# Reworking a Nanobody Against an Hpt Domain Protein, One Change at a Time

Target, an Hpt domain-containing protein from Tepidicaulis (possibly one domain of it): MSEDNADEILARAHAAVAALKEGYRAQLVQDIETLRACLHALEGEQTDAEAPLQELFVTSHNVKGQAGTFGYDLITSISELLCEFLRAKPALSDDVVLIVRAHVDALSLLVDHDVEGNGGELGTEVVEKLKRLQEAA

Starting binder, a nanobody: EVQLVESGGGLVQAGGSLRLSCAASGSISNIFFMGWYRQAPGKQRVVVASITSMGIALYSNSVKGRFTISRDNAKNTVYLQMNSLKPEDTAVYYCWLKDSNFNQYWGQGTQVTVSS

This is the structural model for those sequences.
């Protein structure tokens, strides 16, 4: 196999991966909007809380399962924290809504800034504050 | 009640500088994040810069290297130093903060206009 043929194959593979990552970024933006919509439903009075809590769980689980593949390690960590919290099926309360809001708003800010990787000191600070909110509940 | 008051907006020539400030007052617990979003005419509100209580800053790619965010925790005030301004920076700039319970508050906005 010639070096020219190998270089062409590699260039096509890089373009395919870049297209996949751009497509995932669009999906990530949409998943965050789904989380925000579910949060809005939880903040409404006398609604069916089971449906939005279930969709929050499913959506956070999907982000957890996919985002790390594309280098979004901090977003993955926060999605895992939210997913684990919701897996326990907590009864709706002001504390549960506060915890969900904190995680969804943190994710939204990080996606707005296109934060990749683990976020370094920022990531440590955000994760620590979110964990403390869960523990105080 | 938390109130956010922005100042420092205005009209400036391209290449110029402006400094925005935003003071938070009222019943404020510890402030975690402060920052700025902007909204250009006919466009969605987008993030500009954010800063944590420990001074860790984030910038959108469009302003990185030109804008500097800072905060004075004693005064509950955030600043945005905007250098090398471009017509594309023309927008209403909104101050925001999140407290330690992640409650979010928005200012009323200040207009920044950059002429060619």

Every structure and every verdict on binding below comes from computation; nothing here has been measured. Residues are numbered sequentially along each chain.

## 1. F33V

Problem: F33 sits in CDR1 of the binder. The change swaps its aromatic ring for valine, which is still hydrophobic but much smaller. Would one expect the F33V variant to bind the target less well than the parent?

Solution: Yes, much weaker binding is predicted, so the parent stays as it was. In the parent, F33 rests against the target's L109, L122 and V126, a greasy patch on its helices. With valine, the model no longer settles on a trustworthy placement, so there are no new contacts to read. A likely reason is lost bulk: valine keeps the hydrophobic character but fills far less of the space between those three side chains.

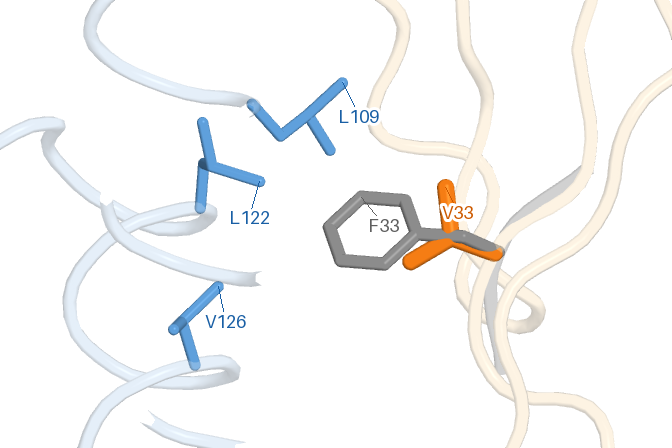
F33V, with the old side chain in gray, the new one in orange and the target's L109, L122 and V126 in blue, the variant laid onto the parent's pose. Here and below, any dashes link polar atoms that lie close in one sampled model; a bond that most other predictions lack is treated as absent in the text.

## 2. L58W

Problem: L58 lies in CDR2. Tryptophan in its place is also hydrophobic, but much larger and aromatic. With L58W, is binding to the target predicted to tighten or loosen?

Solution: Loosen, and by a wide margin, so the parent is kept. L58 nestles against the target's H113, V115 and L122. The tryptophan variant has no reliable predicted pose, which leaves its own contacts unknown. The probable trouble is size: a spot that suits leucine may have no room for a double ring, however hydrophobic it is.

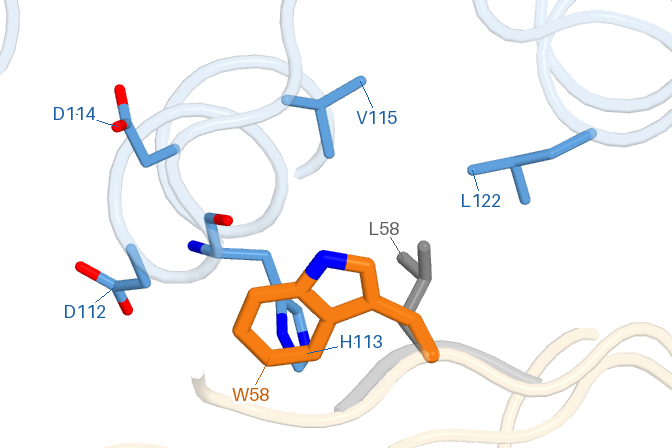
L58W, the variant laid onto the parent's pose, with the target's D112, H113, D114, V115 and L122.

## 3. S53R + L58N

Problem: Two CDR2 positions change together. S53R replaces a small polar residue with a long, positively charged one, and L58N replaces a hydrophobic residue with a polar one. Which better describes the variant, a stronger predicted binder than the parent or a weaker one?

Solution: A weaker one, by a large predicted margin; the parent carries on. Before the change, S53 only grazes the target's E125, while L58 is in close contact with H113, V115 and L122. Afterwards the model offers no dependable pose. Asparagine is a poor chemical match for V115 and L122, which may be part of the problem. Because the changes came as a pair, the arginine can be neither blamed nor cleared.

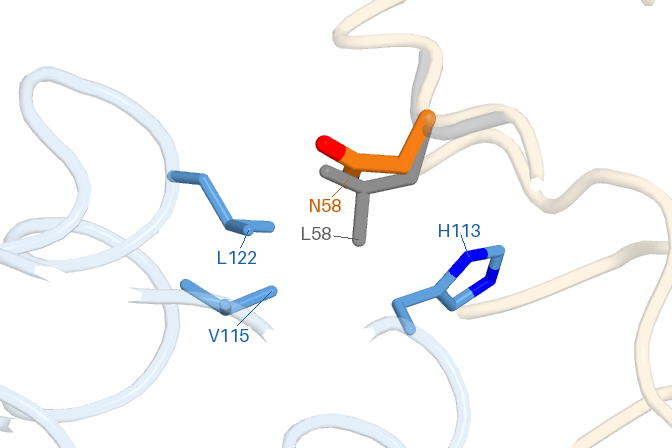
L58N, the variant laid onto the parent's pose, with the target's H113, V115 and L122.

## 4. I56L + F102L

Problem: I56 is in CDR2 and F102 in CDR3, and both become leucine. The first change only moves a branch in the side chain; the second removes an aromatic ring. Is this variant expected to bind less well than the parent?

Solution: Yes, far less well, according to the prediction, and the parent is unchanged. I56 touches the target's E121 and L122. F102 has a wider footprint, covering A102, K129, L130 and L133. With both leucines in place, no convincing pose emerges. Losing the flat phenylalanine ring is one plausible cause, but this pair cannot separate the two positions.

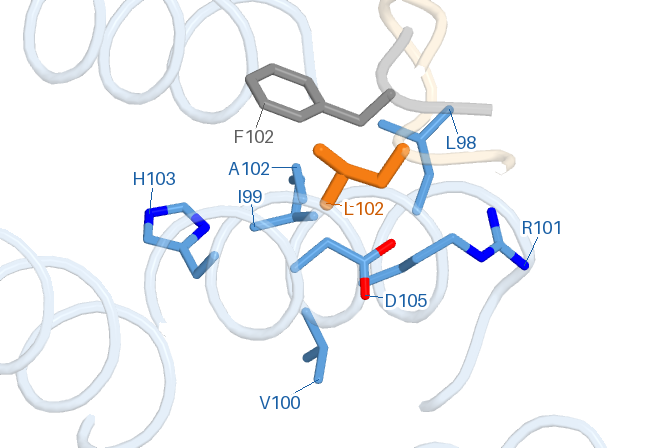
F102L, the variant laid onto the parent's pose, with the target's L98, I99, V100, R101, A102, H103 and D105.

## 5. F32L + S100A

Problem: F32L, in CDR1, trades an aromatic side chain for a smaller hydrophobic one. S100A, in CDR3, removes a hydroxyl group. Does predicted binding tighten or loosen?

Solution: Seemingly neither; the variant is predicted to bind about as well as the parent, which is kept. The route there is different, though, because the binder takes up another pose. In the parent, F32 lies against the target's E125, V126 and K129; in the variant, L32 rests on R36 instead. S100 had only a slight touch on L133, and A100 has no lasting contact. The similar score therefore says little about whether leucine would suit F32's original place.

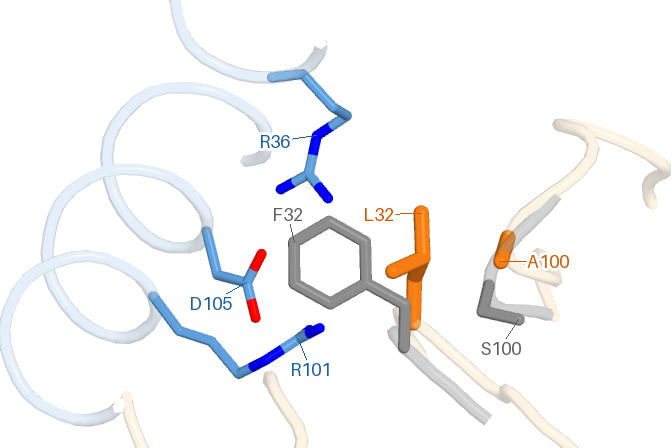
F32L + S100A, the old binder laid onto the new pose, with the target's R36, R101 and D105.

## 6. F102T

Problem: F102, in CDR3, changes alone this time, to threonine, which is small and partly polar. Is the variant better described as a stronger predicted binder than the parent, or a weaker one?

Solution: A weaker one, with a large predicted loss, and the parent stays. F102 spans the target's A102, K129, L130 and L133, and with threonine the model cannot place the binder with confidence. Here the effect belongs to this one position. Threonine has neither the ring nor the bulk to cover such a broad, largely hydrophobic area, which probably explains the drop.

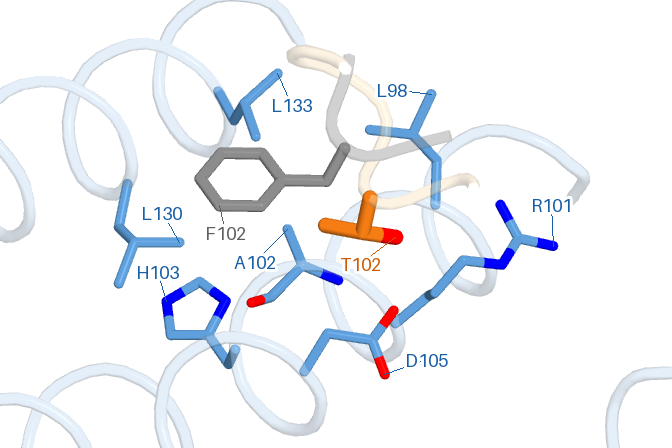
F102T, the variant laid onto the parent's pose, with the target's L98, R101, A102, H103, D105, L130 and L133.

## 7. I56V

Problem: I56, in CDR2, becomes valine. The two are close relatives, with valine one carbon shorter. Would one anticipate weaker binding than the parent's?

Solution: No; much better binding is predicted, and the I56V design becomes the new parent. The contacts make this less obvious than it sounds. I56 touches the target's E121 and L122, while V56 keeps only L122. Elsewhere, S50 gains contact with L109 and T52 with L122, but F33 lets go of L122 and F102 of L130. That ledger is mixed and does not account for so large a gain. A shorter side chain may simply relieve crowding here.

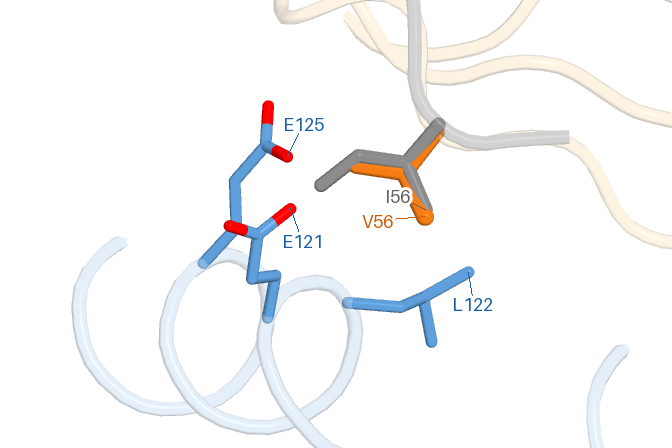
I56V, with the target's E121, L122 and E125.

## 8. Y59L + N101V

Problem: Y59L, in CDR2, replaces an aromatic residue that carries a hydroxyl with a plain hydrophobic one. N101V, in CDR3, replaces a polar residue with a hydrophobic one. Is binding predicted to tighten or loosen?

Solution: Loosen, by a large margin, so the I56V design remains the parent. Position 59 hardly changes: tyrosine and leucine alike just brush the target's H113. N101 has firm contact with L98, which V101 reduces to a light touch, and T52 loses L122. These losses point the right way but look modest beside the size of the predicted drop, and the pair leaves the responsibility unassigned.

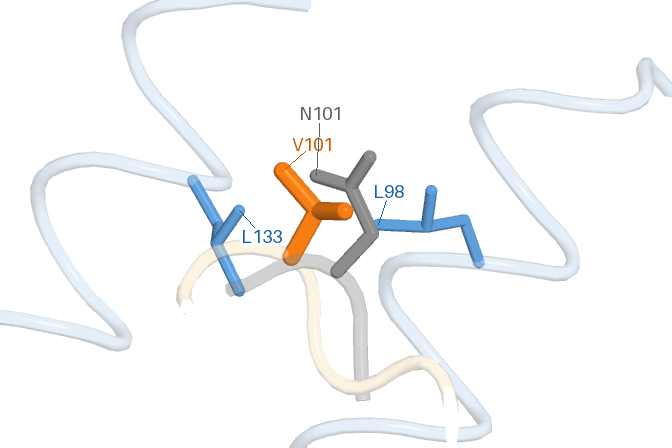
N101V, with the target's L98 and L133.

## 9. L58Y + F102N

Problem: L58Y puts a larger, aromatic side chain into CDR2, and F102N puts a small polar one into CDR3. Does this make a stronger predicted binder than the parent, or a weaker one?

Solution: A weaker one, far weaker by prediction, and the parent holds its place. The binder also shifts to a different pose. Y58 still meets the target's H113 and V115 but loses L122. F102 had covered A102, K129 and L133; N102 instead forms a hydrogen bond to R36. One polar contact may be a poor exchange for the hydrophobic cover that phenylalanine gave, though L58Y could share the blame.

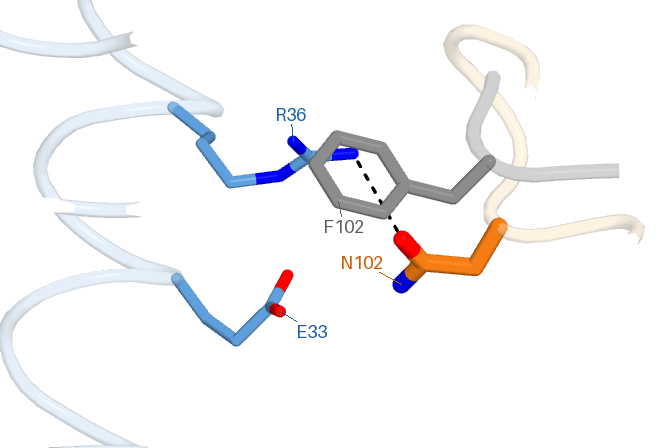
F102N, the old binder laid onto the new pose, with the target's E33 and R36.

## 10. S53G + N103S

Problem: S53G, in CDR2, strips away a side chain altogether. N103S, in CDR3, shortens a polar one. Is the variant expected to bind less well than the parent?

Solution: Yes, much less well in the computed ranking, and the parent is retained. In this parent, S53 hydrogen-bonds to the target's E125 and N103 to R101. Glycine has no side chain to offer and merely grazes E125, while S103 has no steady contact. The damage spreads: F32 loses E125 and V126, and the backbone of S100 loses its hydrogen bond to K129. Missing polar contacts are a reasonable explanation, with the two changes' shares unknown.

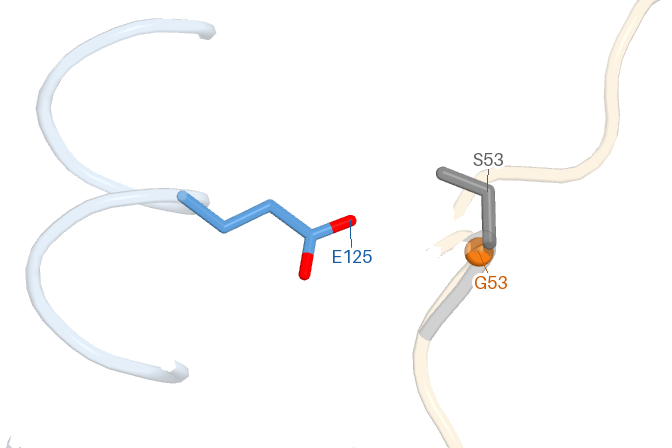
S53G, with the target's E125.

## 11. F32Q

Problem: F32, in CDR1, becomes glutamine, which exchanges an aromatic ring for a flexible polar chain. Does the prediction show binding tightened or loosened?

Solution: Loosened, and heavily; the parent does not change. F32 sits against the target's E125, V126 and K129, two charged residues flanking a hydrophobic one. Glutamine might seem at home beside those charges, yet the model finds no pose it can trust. The likely loss is the ring's broad hydrophobic surface.

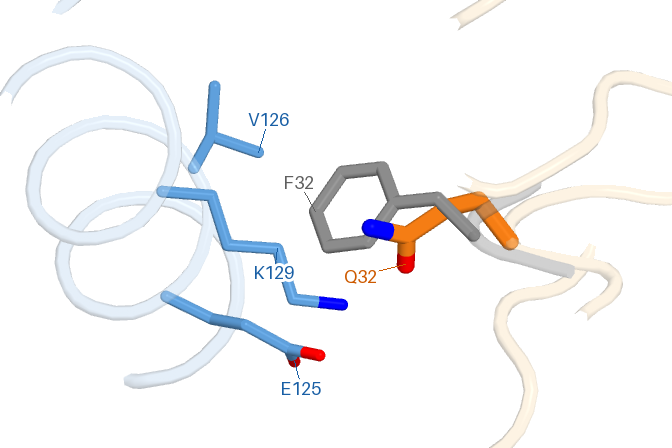
F32Q, with the target's E125, V126 and K129.

## 12. S50Q + L58Y

Problem: Both changes are in CDR2, and both add bulk. S50Q lengthens a small polar side chain, and L58Y exchanges leucine for a larger aromatic residue. Stronger predicted binder than the parent, or weaker?

Solution: Weaker, and by a wide predicted margin, leaving the parent in place. S50 fits closely against the target's L109 and H113 and hydrogen-bonds to H113; L58 touches H113, V115 and L122. The two therefore share H113. With both enlarged, no credible pose is found. Crowding around that histidine is a fair guess, but the trial cannot say which change matters more.

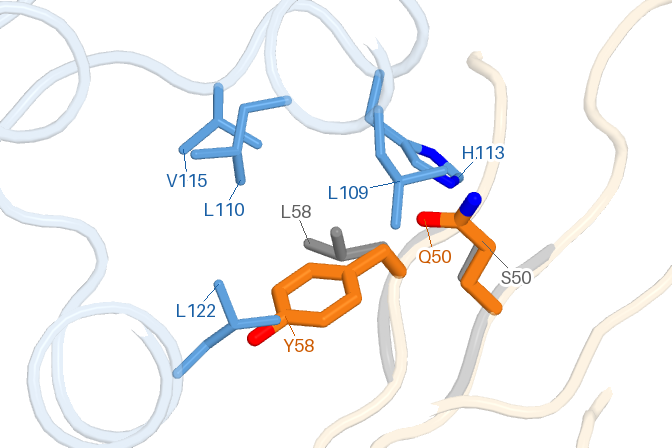
S50Q + L58Y, the variant laid onto the parent's pose, with the target's L109, L110, H113, V115 and L122.

## 13. L58A

Problem: L58, in CDR2, is cut back to alanine, which stays hydrophobic but loses most of its side chain. Would one expect weaker binding than the parent's?

Solution: Yes, far weaker binding is predicted, and the parent survives. Leucine's contacts with the target's H113, V115 and L122 give way to a model with no reliable placement. As the only change made, L58A ties the loss to this position. Alanine is probably too small to fill the space that leucine occupies.

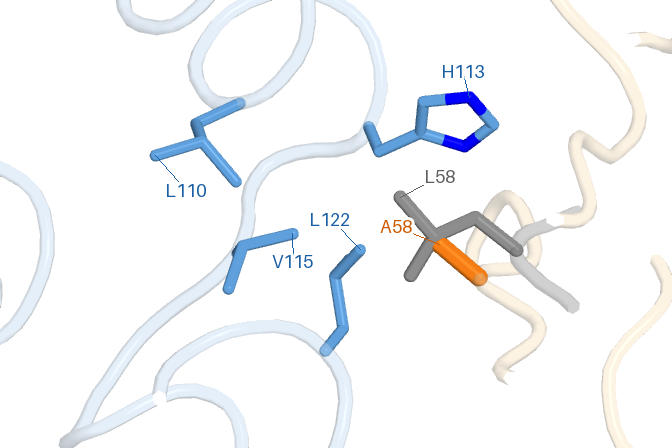
L58A, with the target's L110, H113, V115 and L122.

## 14. V56A + S100T

Problem: V56A trims the CDR2 side chain at position 56 once more. S100T, in CDR3, adds a methyl group and keeps the hydroxyl. Is binding predicted to tighten or loosen?

Solution: Tighten, by a clear margin, and the design with both changes becomes the new parent. V56 touches the target's L122; A56 touches both E121 and L122. At position 100, the backbone hydrogen bond to K129 is present before and after. The visible difference is thus small, and the pair does not show which change helps. The result does fit the idea that a compact residue suits position 56.

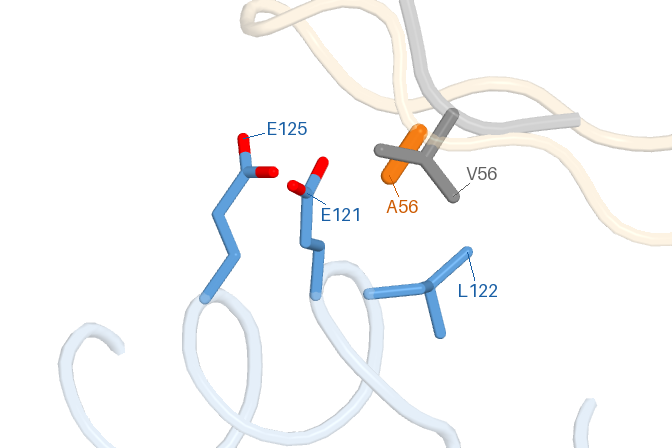
V56A, with the target's E121, L122 and E125.

## 15. F33N + L58S

Problem: F33N, in CDR1, and L58S, in CDR2, each replace a hydrophobic residue with a smaller polar one. Which is the better description, a stronger predicted binder than the parent or a weaker one?

Solution: A weaker one, with a large predicted loss; the parent is kept. F33 lies on the target's L109 and V126, and L58 on H113, V115 and L122. Once both are polar, the model has no firm pose to offer. Small polar groups are poor partners for leucine and valine, so a weakened hydrophobic core is the natural inference, with the blame still shared.

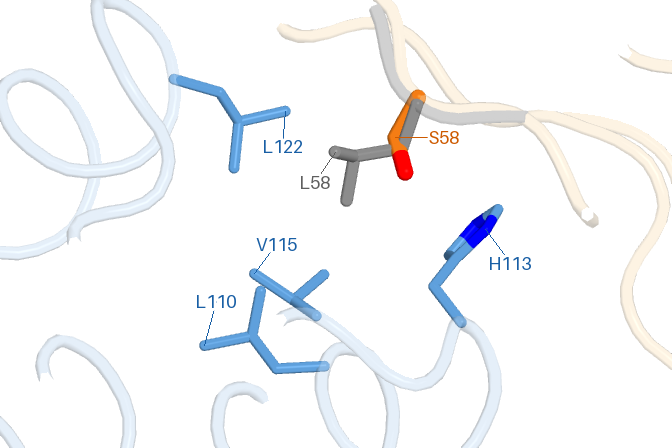
L58S, the variant laid onto the parent's pose, with the target's L110, H113, V115 and L122.

## 16. Y59W + N101P

Problem: Y59W, in CDR2, swaps one aromatic residue for a larger one. N101P, in CDR3, brings in proline, whose ring stiffens the backbone. Is the variant anticipated to bind less well than the parent?

Solution: Yes, a great deal less well by prediction, and the parent stands. Position 59 again only skims the target's H113, before and after. P101 keeps its contact with L98 but loses N101's backbone hydrogen bond to R101. Hydrogen bonds from S53 to E125 and from the backbone of T100 to K129 vanish too. Proline's stiffness may disturb the CDR3 loop, although Y59W was changed at the same time.

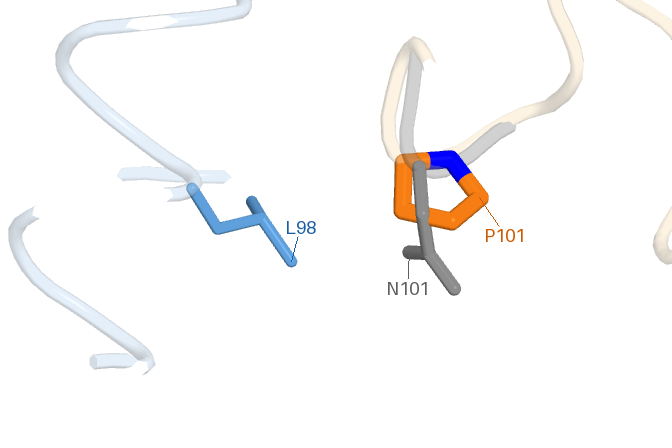
N101P, with the target's L98.

## 17. A56N + Q104P

Problem: A56N gives position 56, in CDR2, a compact polar side chain. Q104P places a proline in CDR3. Does predicted binding tighten or loosen?

Solution: Tighten, by a clear margin, and this design becomes the parent. N56 keeps alanine's contacts with the target's E121 and L122 and adds a hydrogen bond to E125. Position 104 has no steady contact with either residue. Elsewhere, F102 gains D105 and N103 gains a hydrogen bond to R101. A polar side chain beside an acidic glutamate is a sensible source of help, but Q104P cannot be ruled out as a contributor.

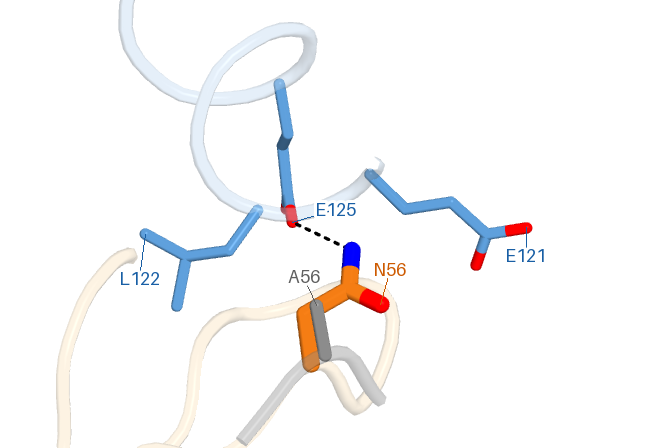
A56N, with the target's E121, L122 and E125.

## The best design

The design from trial 17 is the overall best, and is predicted to bind far better than the starting nanobody. It differs from the start by I56N, S100T and Q104P.

Final binder: EVQLVESGGGLVQAGGSLRLSCAASGSISNIFFMGWYRQAPGKQRVVVASITSMGNALYSNSVKGRFTISRDNAKNTVYLQMNSLKPEDTAVYYCWLKDTNFNPYWGQGTQVTVSS

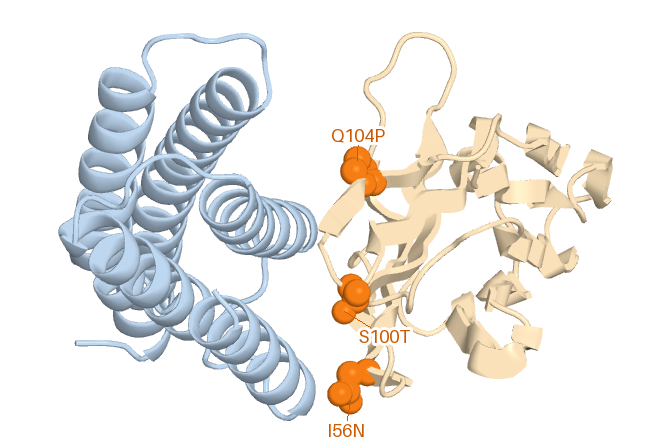
The whole final complex, with the target in pale blue, the binder in pale orange and the side chains that differ from the start as orange spheres.

## What this target wants from a binder

The predictions favor a hydrophobic core with polar contacts around it. F33 and L58 supply much of that core, against the target's L109, V126, V115 and L122. Position 33 appears to need a large aromatic residue, since valine alone fails. Position 58 favors leucine itself: tryptophan and alanine each fail alone, and asparagine, tyrosine and serine all appear in failing pairs.

F102 and F32 also look best left aromatic. Threonine at 102 and glutamine at 32 each fail alone. Leucine at 32 is tolerated only in a pair that moves the binder elsewhere.

Position 56 favors something compact. Valine helps by itself, while alanine and then asparagine come with further gains in pairs. Asparagine can also reach E125.

Around the core, small polar residues suit the charged rim. S50 pairs with H113, T52 and S53 with E125, and N103 with R101, while K98 forms a salt bridge with D105. T52 and K98 were never changed, so their value is inferred from contacts alone. N101 seems worth keeping, but both of its replacements came with a change at Y59.

The things to avoid, on these predictions, are polar or shrunken side chains in the core, oversized ones at position 58, and casual changes to the CDR3 residues that touch the target.